User: The target is Arabidopsis thaliana GET4: MSRERIKRELPPVQEHIDKLRKVIEEGNYYGALQMYKSISARYVTAQRFSEALDILFSGACIELEHGLVNCGADLAILFVDTLVKAKSPCNDETLDRIRCIFKLFPRVPVPPHLVDVSDDEDVQNLQESLGEARSRVENLTSFLRAAIKWSAEFGGPRTGYPELHAMLGDYLYTECPELDMVRISRHFVRAEDPEKFASMLVNFMGRCYPGEDDLAIARAVLMYLSMGNMKDANFMMDEIKKQAETKNPELSESDLIQFISYLLETLQRDALPLFNMLRVKYKSSIDRDQLLNELLDEIAERFYGVQRKNPLQGMFGDIFKMMG

The starting nanobody, numbered sequentially along its chain, is: EVQLVESGGGLVQAGGSLRLSCAASGFTFSEEAMGWYRQAPGKQRVVVASIFHSGSTKYSNEVKGRFTISRDNAKNTVYLQMNSLKPEDTAVYYCAAGIIWYIREDSWGQGTQVTVSS

This is the structural model for those sequences.
């Protein structure tokens, strides 16, 4: 049988959608999953990527709607993999498809630091809820991380499409059992929404352990600066100072916050000697977190052209050119 | 509960124009993609036009250049301006929330009849 005959004999997407909906209505969710995968693979082999994407999008949404998070996530990840194979451009229709899939993931936050457990039955219930939450986090982050990578490769900004970063950052902050503020901040600085990021950090200060508020702020501001984003770095500092005056006045006493304020003024000038002097003067504050030094090295390179001299420091940034 | 109410259909001569409206409630309208669909007698419901969250639009080949989809988020309303109508455009027209191949299951209304006479 010729390949042209096989290609012509592939049915319209609507026939597959109607058949699969009936399989789902009969409760055969795993069977439907296998059919979605098989049918989309036939379209991919025939180089009919638009039809493959339509099948996978429909399947991801329907499986998620029926509570089949693992099945739906599997199809969602395959949908993004298929976008890459098709070299599909980062356009508004595809972004709305990704938004649609994202919205269908269940939202049941269980913040473990707020739970006071008093008996063994309560401990078992909490552990089951945390396992379910962790599975949802892994599924959704895999999907969105793949989508961000796709958007960066096929017509979006090199750092990934801002809305996708916002979606992932917000999800990691609100739905994850354990907060990874470095990871969350890396997404928010790429989200082009500094007001939302500032509000999230103020909320975090009400939840964090004493003595670490200034580190979270410093990481955020230095991350903006490492990307060359002076505007949002200054906005973040100004907004945090405004909100902290009423909620956390002790921030004005932080040597690290003082360092950040002087740094922002210094970077508006061609003042590398002053930059270096500030790093020496505030070394004890900066050394509280290894990431701060790595970010400052990136900032020095971007604003002043200083090449990194430590061959091992390349391992801590986005640069893998440093040799061991 | 999602409710979508189509209006503006009717009988029109070929070459004429109609403007359809769809009033939406029961969901956050500004955050949803919206679409117009049509179903001719004895045929499947097919997409006519889509408007995405960003405001970008997409049209079927049969209506491109003749139809314009738009939305007014303040009024929770989506519109379809139909110009240069042809007898082949005769159908019941529906609006829906969502994107083709996944429409919110409860979003289909009763539709509005458009009849184009020669």
């Amino acid at each position: 049988m010729s390949r042209e005959r096989i290609k012509r004999e592939l049915p319209p997407v609507q026939e597959h959608i109607d058949k699969l909906r009936k399989v789902i209505e009969e409760g055969n969710y795993y069977g439907a999953l296998q059919m979605y995968k098989s049918i989309s693979a036939r379209y991919v082999t025939a180089q009919r990527f638009s039809e493959a994407l339509d099948i996978l999008f429909s399947g991801a949404c329907i499986e998620l709607e029926h509570g089949l998070v693992n099945c739906g996530a599997d199809l969602a990840i395959l949908f993004v993999d298929t976008l890459v194979k098709a070299k599909s451009p980062c356009n508004d229709e595809t972004l709305d498809r990704i938004r649609c899939i994202f919205k269908l993931f269940p939202r049941v936050p269980v913040p473990p630091h707020l739970v006071d457990v008093s008996d063994d039955e309560d401990v078992q219930n909490l552990q089951e809820s945390l396992g379910e939450a962790r599975s949802r986090v892994e599924n959704l982050t895999s999907f969105l991380r793949a989508a961000i990578k796709w958007s960066a490769e096929f017509g979006g900004p090199r750092t990934g499409y801002p809305e996708l970063h916002a979606m992932l950052g917000d999800y990691l902050y609100t739905e994850c059992p354990e907060l990874d503020m470095v990871r969350i901040s890396r997404h928010f600085v790429r989200a082009e929404d500094p007001e939302k990021f500032a509000s999230m950090l103020v909320n975090f200060m009400g939840r964090c352990y004493p003595g670490e508020d200034d580190l979270a702020i410093a990481r955020a501001v230095l991350m903006y600066l490492s990307m060359g984003n002076m505007k949002d770095a200054n906005f973040m500092m100004d907004e945090i100072k405004k909100q902290a005056e009423t909620k956390n006045p002790e921030l004005s006493e932080s040597d690290l916050i003082q360092f950040i304020s002087y740094l922002l003024e210094t970077l508006q000038r061609d003042a590398l000697p002053l930059f270096n002097m500030l790093r020496v003067k505030y070394k004890s504050s900066i050394d509280r977190d290894q990431l701060l030094n790595e970010l400052l090295d990136e900032i020095a390179e971007r604003f002043y052209g200083v090449q990194r001299k430590n061959p091992l420091q390349g391992m801590f940034g986005d640069i893998f050119k440093m040799m061991g | 509960e999602v409710q979508l109410v189509e209006s503006g259909g009717g009988l029109v001569q070929a070459g004429g124009s109609l403007r359809l409206s769809c009033a939406a409630s029961g969901f956050t309208f500004s955050e949803e993609a919206m679409g117009w669909y049509r179903q001719a007698p004895g045929k499947q419901r097919v997409v006519v036009a889509s408007i995405f969250h960003s405001g970008s639009t997409k049209y079927s080949n049969e209506v491109k250049g003749r139809f314009t989809i738009s939305r007014d988020n303040a009024k929770n309303t989506v519109y379809l301006q139909m110009n240069s109508l042809k007898p082949e455009d005769t159908a019941v027209y529906y609006c829906a929330a969502g994107i083709i191949w996944y429409i919110r299951e409860d979003s289909w209304g009763q539709g509005t009849q458009v009849t184009v006479s020669s």

All structures and binding effects here are model predictions, with no assay behind them.

Is the binder with Ala33→Asn and Phe52→Lys an upgrade over the starting design?

Advisor: No, it's predicted to be a large downgrade. Originally, Phe52 in CDR2 rests against the target's Glu93 and Asp96, while Ala33 in CDR1 grazes Asp96. Lysine might seem suited to those acids, but it gives up the ring's broad surface. The variant has no reliable placement on GET4, and neither replacement can be blamed alone.

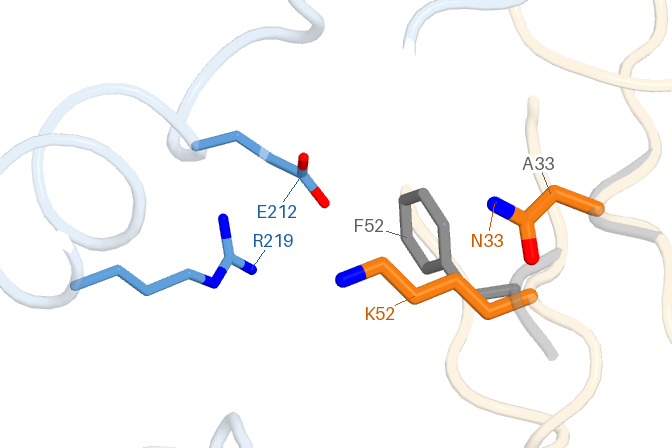
Phe52→Lys and Ala33→Asn near target Glu212 and Arg219, with the old binder overlaid on the new pose, old side chains gray, new ones orange and target residues blue. Each close-up shows one of several predicted models, with close polar atoms joined by dashes; the description keeps to bonds found in a majority of the models.

User: Can you tell me how binding shifts, if at all, with Lys58→Met?

Advisor: It shifts sharply downward in the prediction. Lys58 in CDR2 forms a salt bridge with the target's Glu93. Methionine has similar reach but no charge, and the binding mode becomes uncertain, suggesting that this charge pair matters.

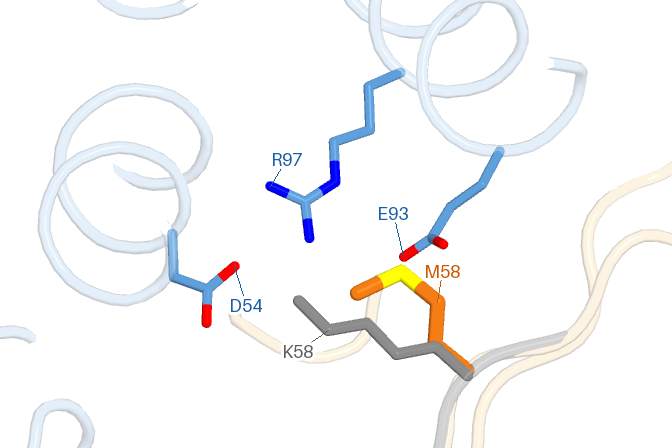
Lys58→Met overlaid on the variant's pose, with target Asp54, Glu93 and Arg97.

User: Would Phe52→Trp with Ile100→Asn leave the nanobody binding any differently?

Advisor: Yes, much more weakly, the model predicts, and it finds no convincing complex. Tryptophan may be too bulky where Phe52 meets the target's Glu93 and Asp96. Asparagine also makes a CDR3 position polar where Ile100 brushes the target's Phe57 and Arg97. Either could be responsible.

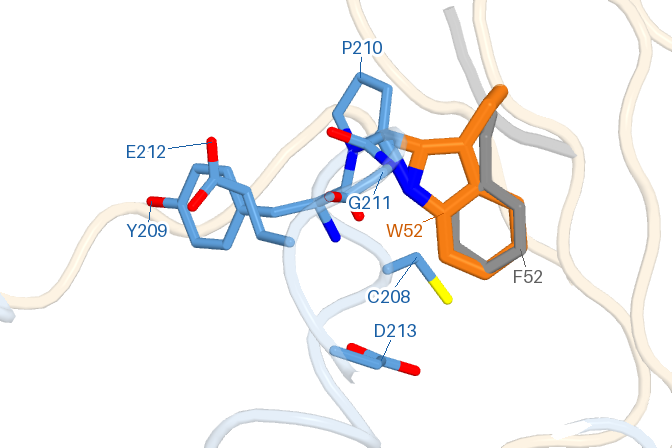
Phe52→Trp overlaid on the variant's pose, with target Cys208 through Asp213.

User: Is Phe52→His with Lys58→Tyr an upgrade?

Advisor: No, it's a steep downgrade in predicted binding. Both original side chains touch the target's Glu93. Histidine offers a smaller, more polar ring, and tyrosine cannot form lysine's salt bridge. Losing that charge might suffice, as Lys58→Met suggests, but the structure is too uncertain to tell.

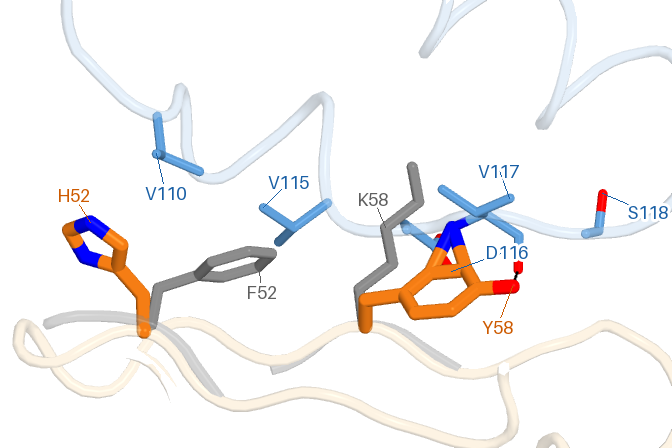
Phe52→His and Lys58→Tyr overlaid on the variant's pose, with target Val110 and Val115 through Ser118.

User: How does binding shift, if at all, with Phe52→Tyr and Ile100→Pro?

Advisor: Predicted binding shifts upward, and this variant becomes the working design. Tyr52 keeps a ring against the target's Glu93 and Asp96, and Pro100, like isoleucine, only skims Phe57 and Arg97. The binder's Lys58 now also nestles against Glu93, while its Glu31 loses a backbone hydrogen bond to the target's Lys103. Tyrosine's hydroxyl may suit the acidic surroundings, and proline may stiffen CDR3, but their contributions cannot be separated.

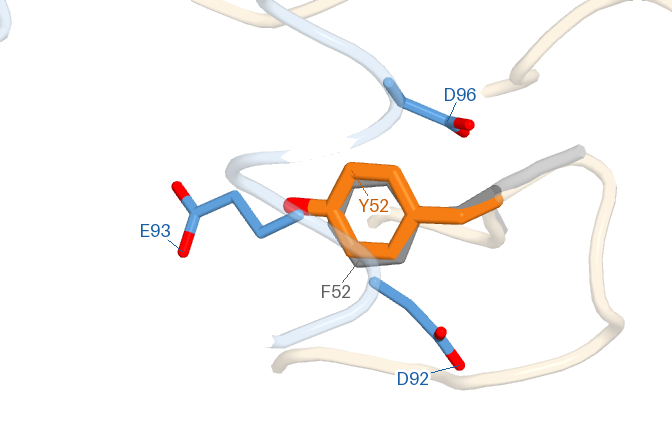
Phe52→Tyr with target Asp92, Glu93 and Asp96.

User: Would Ile99→Ala bind any differently from this working design?

Advisor: Yes, it's expected to bind far more weakly. Ile99 in CDR3 lies against the target's Phe57, Asp96 and Arg97. Alanine's lone methyl group probably leaves that space unfilled, and no dependable pose emerges.

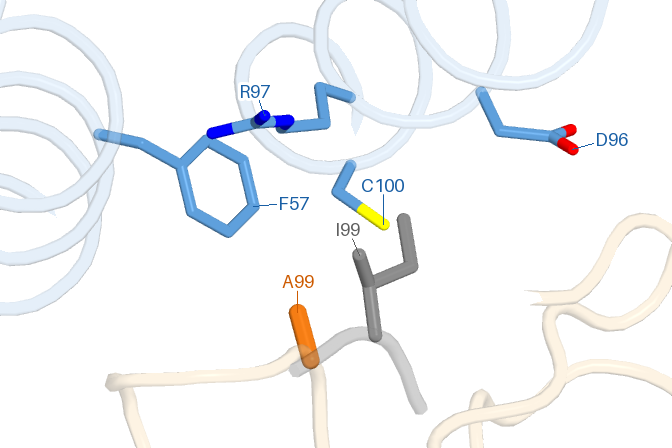
Ile99→Ala with target Phe57, Asp96, Arg97 and Cys100.

User: Is Ser56→Val an upgrade over the working design?

Advisor: No, it's computed to be a major downgrade. Ser56 in CDR2 sits against the target's Asp92 and hydrogen-bonds to it. Valine would put a branched, nonpolar group beside that carboxylate, which may be why the model cannot place this variant with confidence.

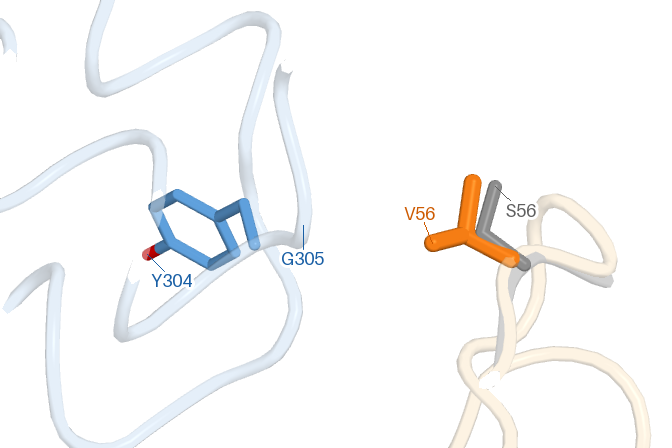
Ser56→Val overlaid on the variant's pose, with target Tyr304 and Gly305.

User: Could you tell me whether binding shifts with Tyr102→Trp?

Advisor: Modelled binding shifts far downward. Tyr102 in CDR3 fits among the target's Phe57, Cys61, Ile62, Glu65, Cys100 and Leu104, with a hydrogen bond to Glu65. This mostly nonpolar pocket seems well matched to a hydroxyl-tipped ring. Tryptophan is wider, lacks the hydroxyl and yields no trustworthy complex.

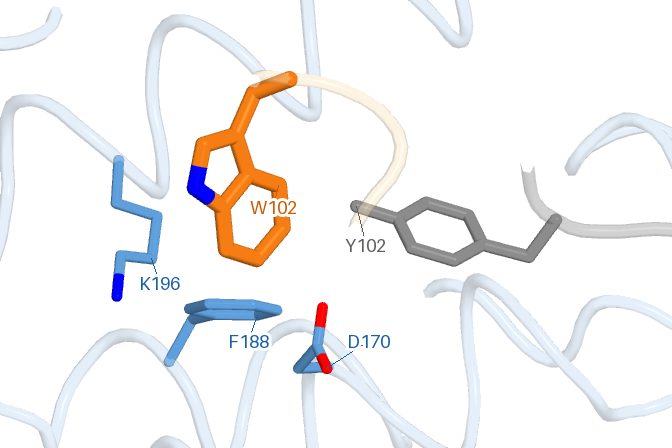
Tyr102→Trp overlaid on the variant's pose, with target Asp170, Phe188 and Lys196.

User: Would Trp101→Tyr leave the nanobody binding any differently?

Advisor: No, essentially no differently in the prediction, so Trp101 stays. This CDR3 residue covers the target's Val13, Gln14, Ile17 and Asp54, hydrogen-bonds to Asp54 and makes a backbone hydrogen bond with Ser58. Tyrosine loses the Gln14 contact and the Asp54 hydrogen bond but keeps the rest, while the binder's Tyr52 gains a hydrogen bond to the target's Glu93. Either ring apparently covers enough of this patch.

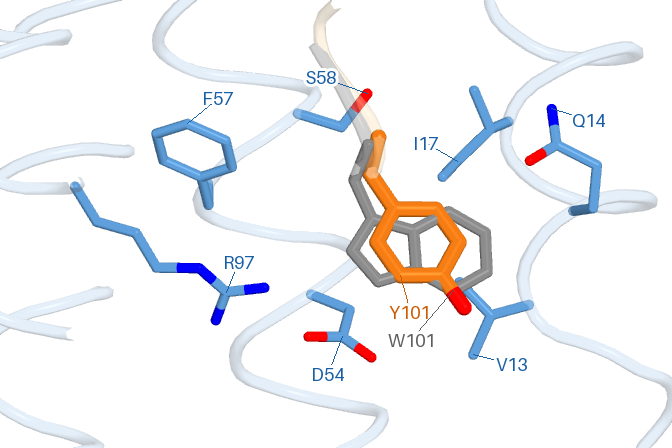
Trp101→Tyr with target residues including Val13, Gln14, Ile17, Asp54 and Ser58.

User: Is Ser54→Gly an upgrade for binding?

Advisor: Yes, it's a slight predicted upgrade, and it joins the working design. Ser54 in CDR2 touches and hydrogen-bonds to the target's Asp92, which glycine hardly reaches. In exchange, the binder's Tyr52 settles against Asp92 and its Ser56 adds a backbone hydrogen bond there, though Lys58 fits less closely against the target's Glu93. Glycine's flexibility may let its neighbours sit better.

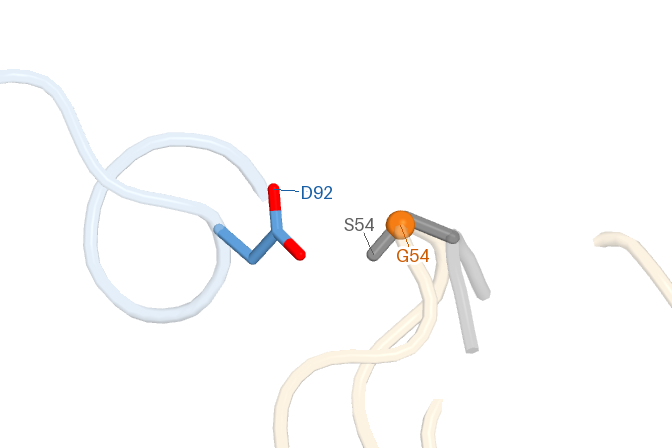
Ser54→Gly with target Asp92.

User: Which way does binding shift, if at all, with Ile99→Lys?

Advisor: It's predicted to shift steeply downward, with no clear docking position. Lysine might seem a partner for the target's Asp96, but Ile99 also contacts hydrophobic Phe57 and positive Arg97. Together with the alanine variant, this suggests a need for nonpolar bulk.

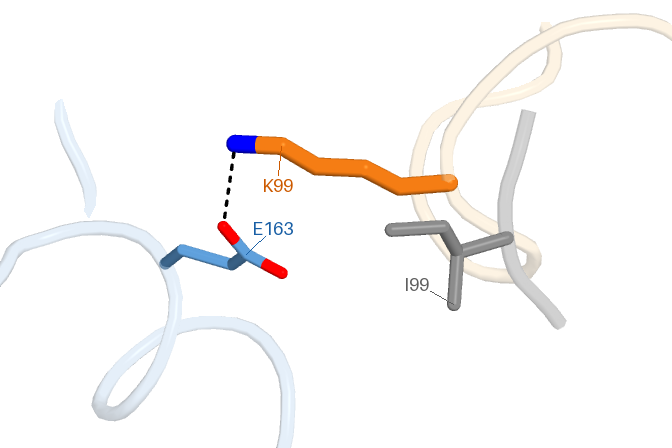
Ile99→Lys overlaid on the variant's pose, with target Glu163.

User: Would His53→Ser bind any differently from the working design?

Advisor: No, computed binding is about the same, and the replacement isn't kept. His53 in CDR2 leans on the target's Arg99 and makes a backbone hydrogen bond with Asp96. Serine retains that bond and trades the Arg99 contact for further hydrogen bonding to Asp96. Elsewhere, the binder's Glu31 gains a salt bridge to the target's Lys103, and Glu31 and Gly54 gain backbone hydrogen bonds to target Arg99 and Asp92, respectively. The binder's Ser56 loses its snug fit against Asp92, and the changes seem to cancel.

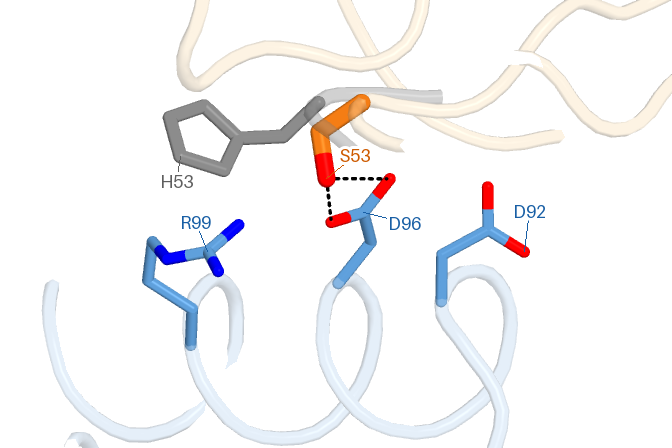
His53→Ser with target Asp92, Asp96 and Arg99.

User: Is His53→Arg an upgrade over the working design?

Advisor: Yes, it's a small upgrade in the model, and it is carried forward. Arginine preserves histidine's contacts, lies against the target's Asp96 and forms salt bridges with Asp96 and Glu163. The binder's Glu31 also gains a salt bridge and a backbone hydrogen bond with the target's Arg99. The new positive charge sits close to Arg99, so repulsion may limit the benefit.

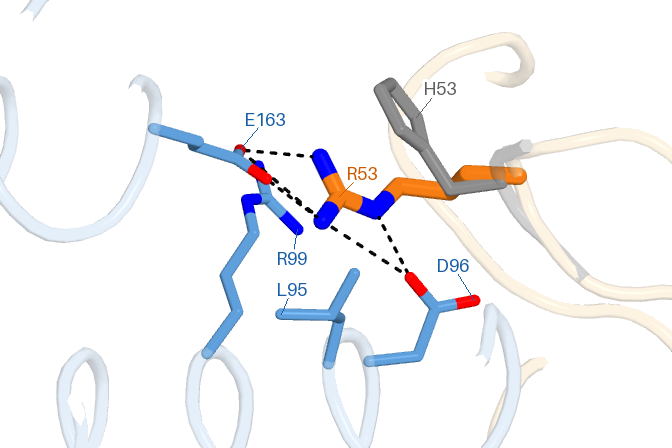
His53→Arg with target Leu95, Asp96, Arg99 and Glu163.

User: How does binding shift, if at all, with Arg53→Asp and Tyr102→Lys?

Advisor: Expected binding shifts far downward, and the pose is unresolved. Aspartate would put a negative charge where Arg53 pairs with the target's Asp96 and Glu163. Lysine could pair with the target's Glu65, but removes the ring from a largely hydrophobic pocket. Both plausibly hurt, though neither is isolated here.

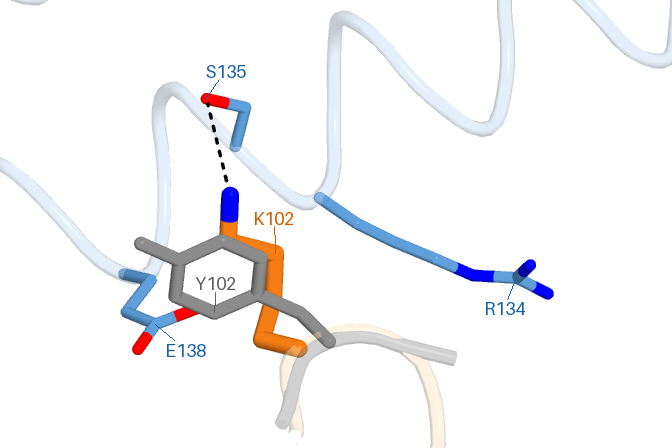
Tyr102→Lys overlaid on the variant's pose, with target Arg134, Ser135 and Glu138.

User: Which design ranks highest, and what does GET4 want from a binder?

Advisor: The design carrying Phe52→Tyr, His53→Arg, Ser54→Gly and Ile100→Pro has a confidently modelled interface and far better predicted binding than the start: EVQLVESGGGLVQAGGSLRLSCAASGFTFSEEAMGWYRQAPGKQRVVVASIYRGGSTKYSNEVKGRFTISRDNAKNTVYLQMNSLKPEDTAVYYCAAGIPWYIREDSWGQGTQVTVSS

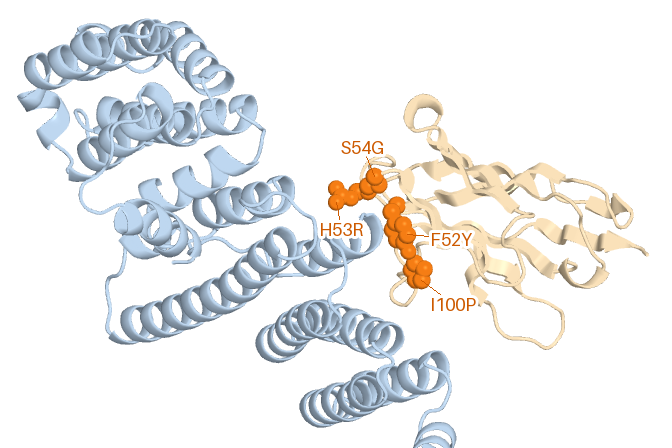
The whole final complex, with the target pale blue, the binder pale orange and side chains that differ from the start as orange spheres.

The predictions favor a CDR2 that complements the acids on GET4's helices. That means Lys58 pairing with the target's Glu93, Ser56 hydrogen-bonding to Asp92, and Tyr52 lying across Asp92, Glu93 and Asp96. Arginine at binder position 53 and glycine at 54 each add a little.

In CDR3, they favor well-fitted hydrophobic side chains: Ile99 against the target's Phe57, tryptophan or tyrosine at 101 over Val13 and Ile17, and Tyr102 in the pocket by Glu65. Pro100 and Tyr52 are supported only as a pair.

They argue against removing the charge at binder position 58, putting a nonpolar branch at 56, shrinking or charging 99, and enlarging the ring at 102.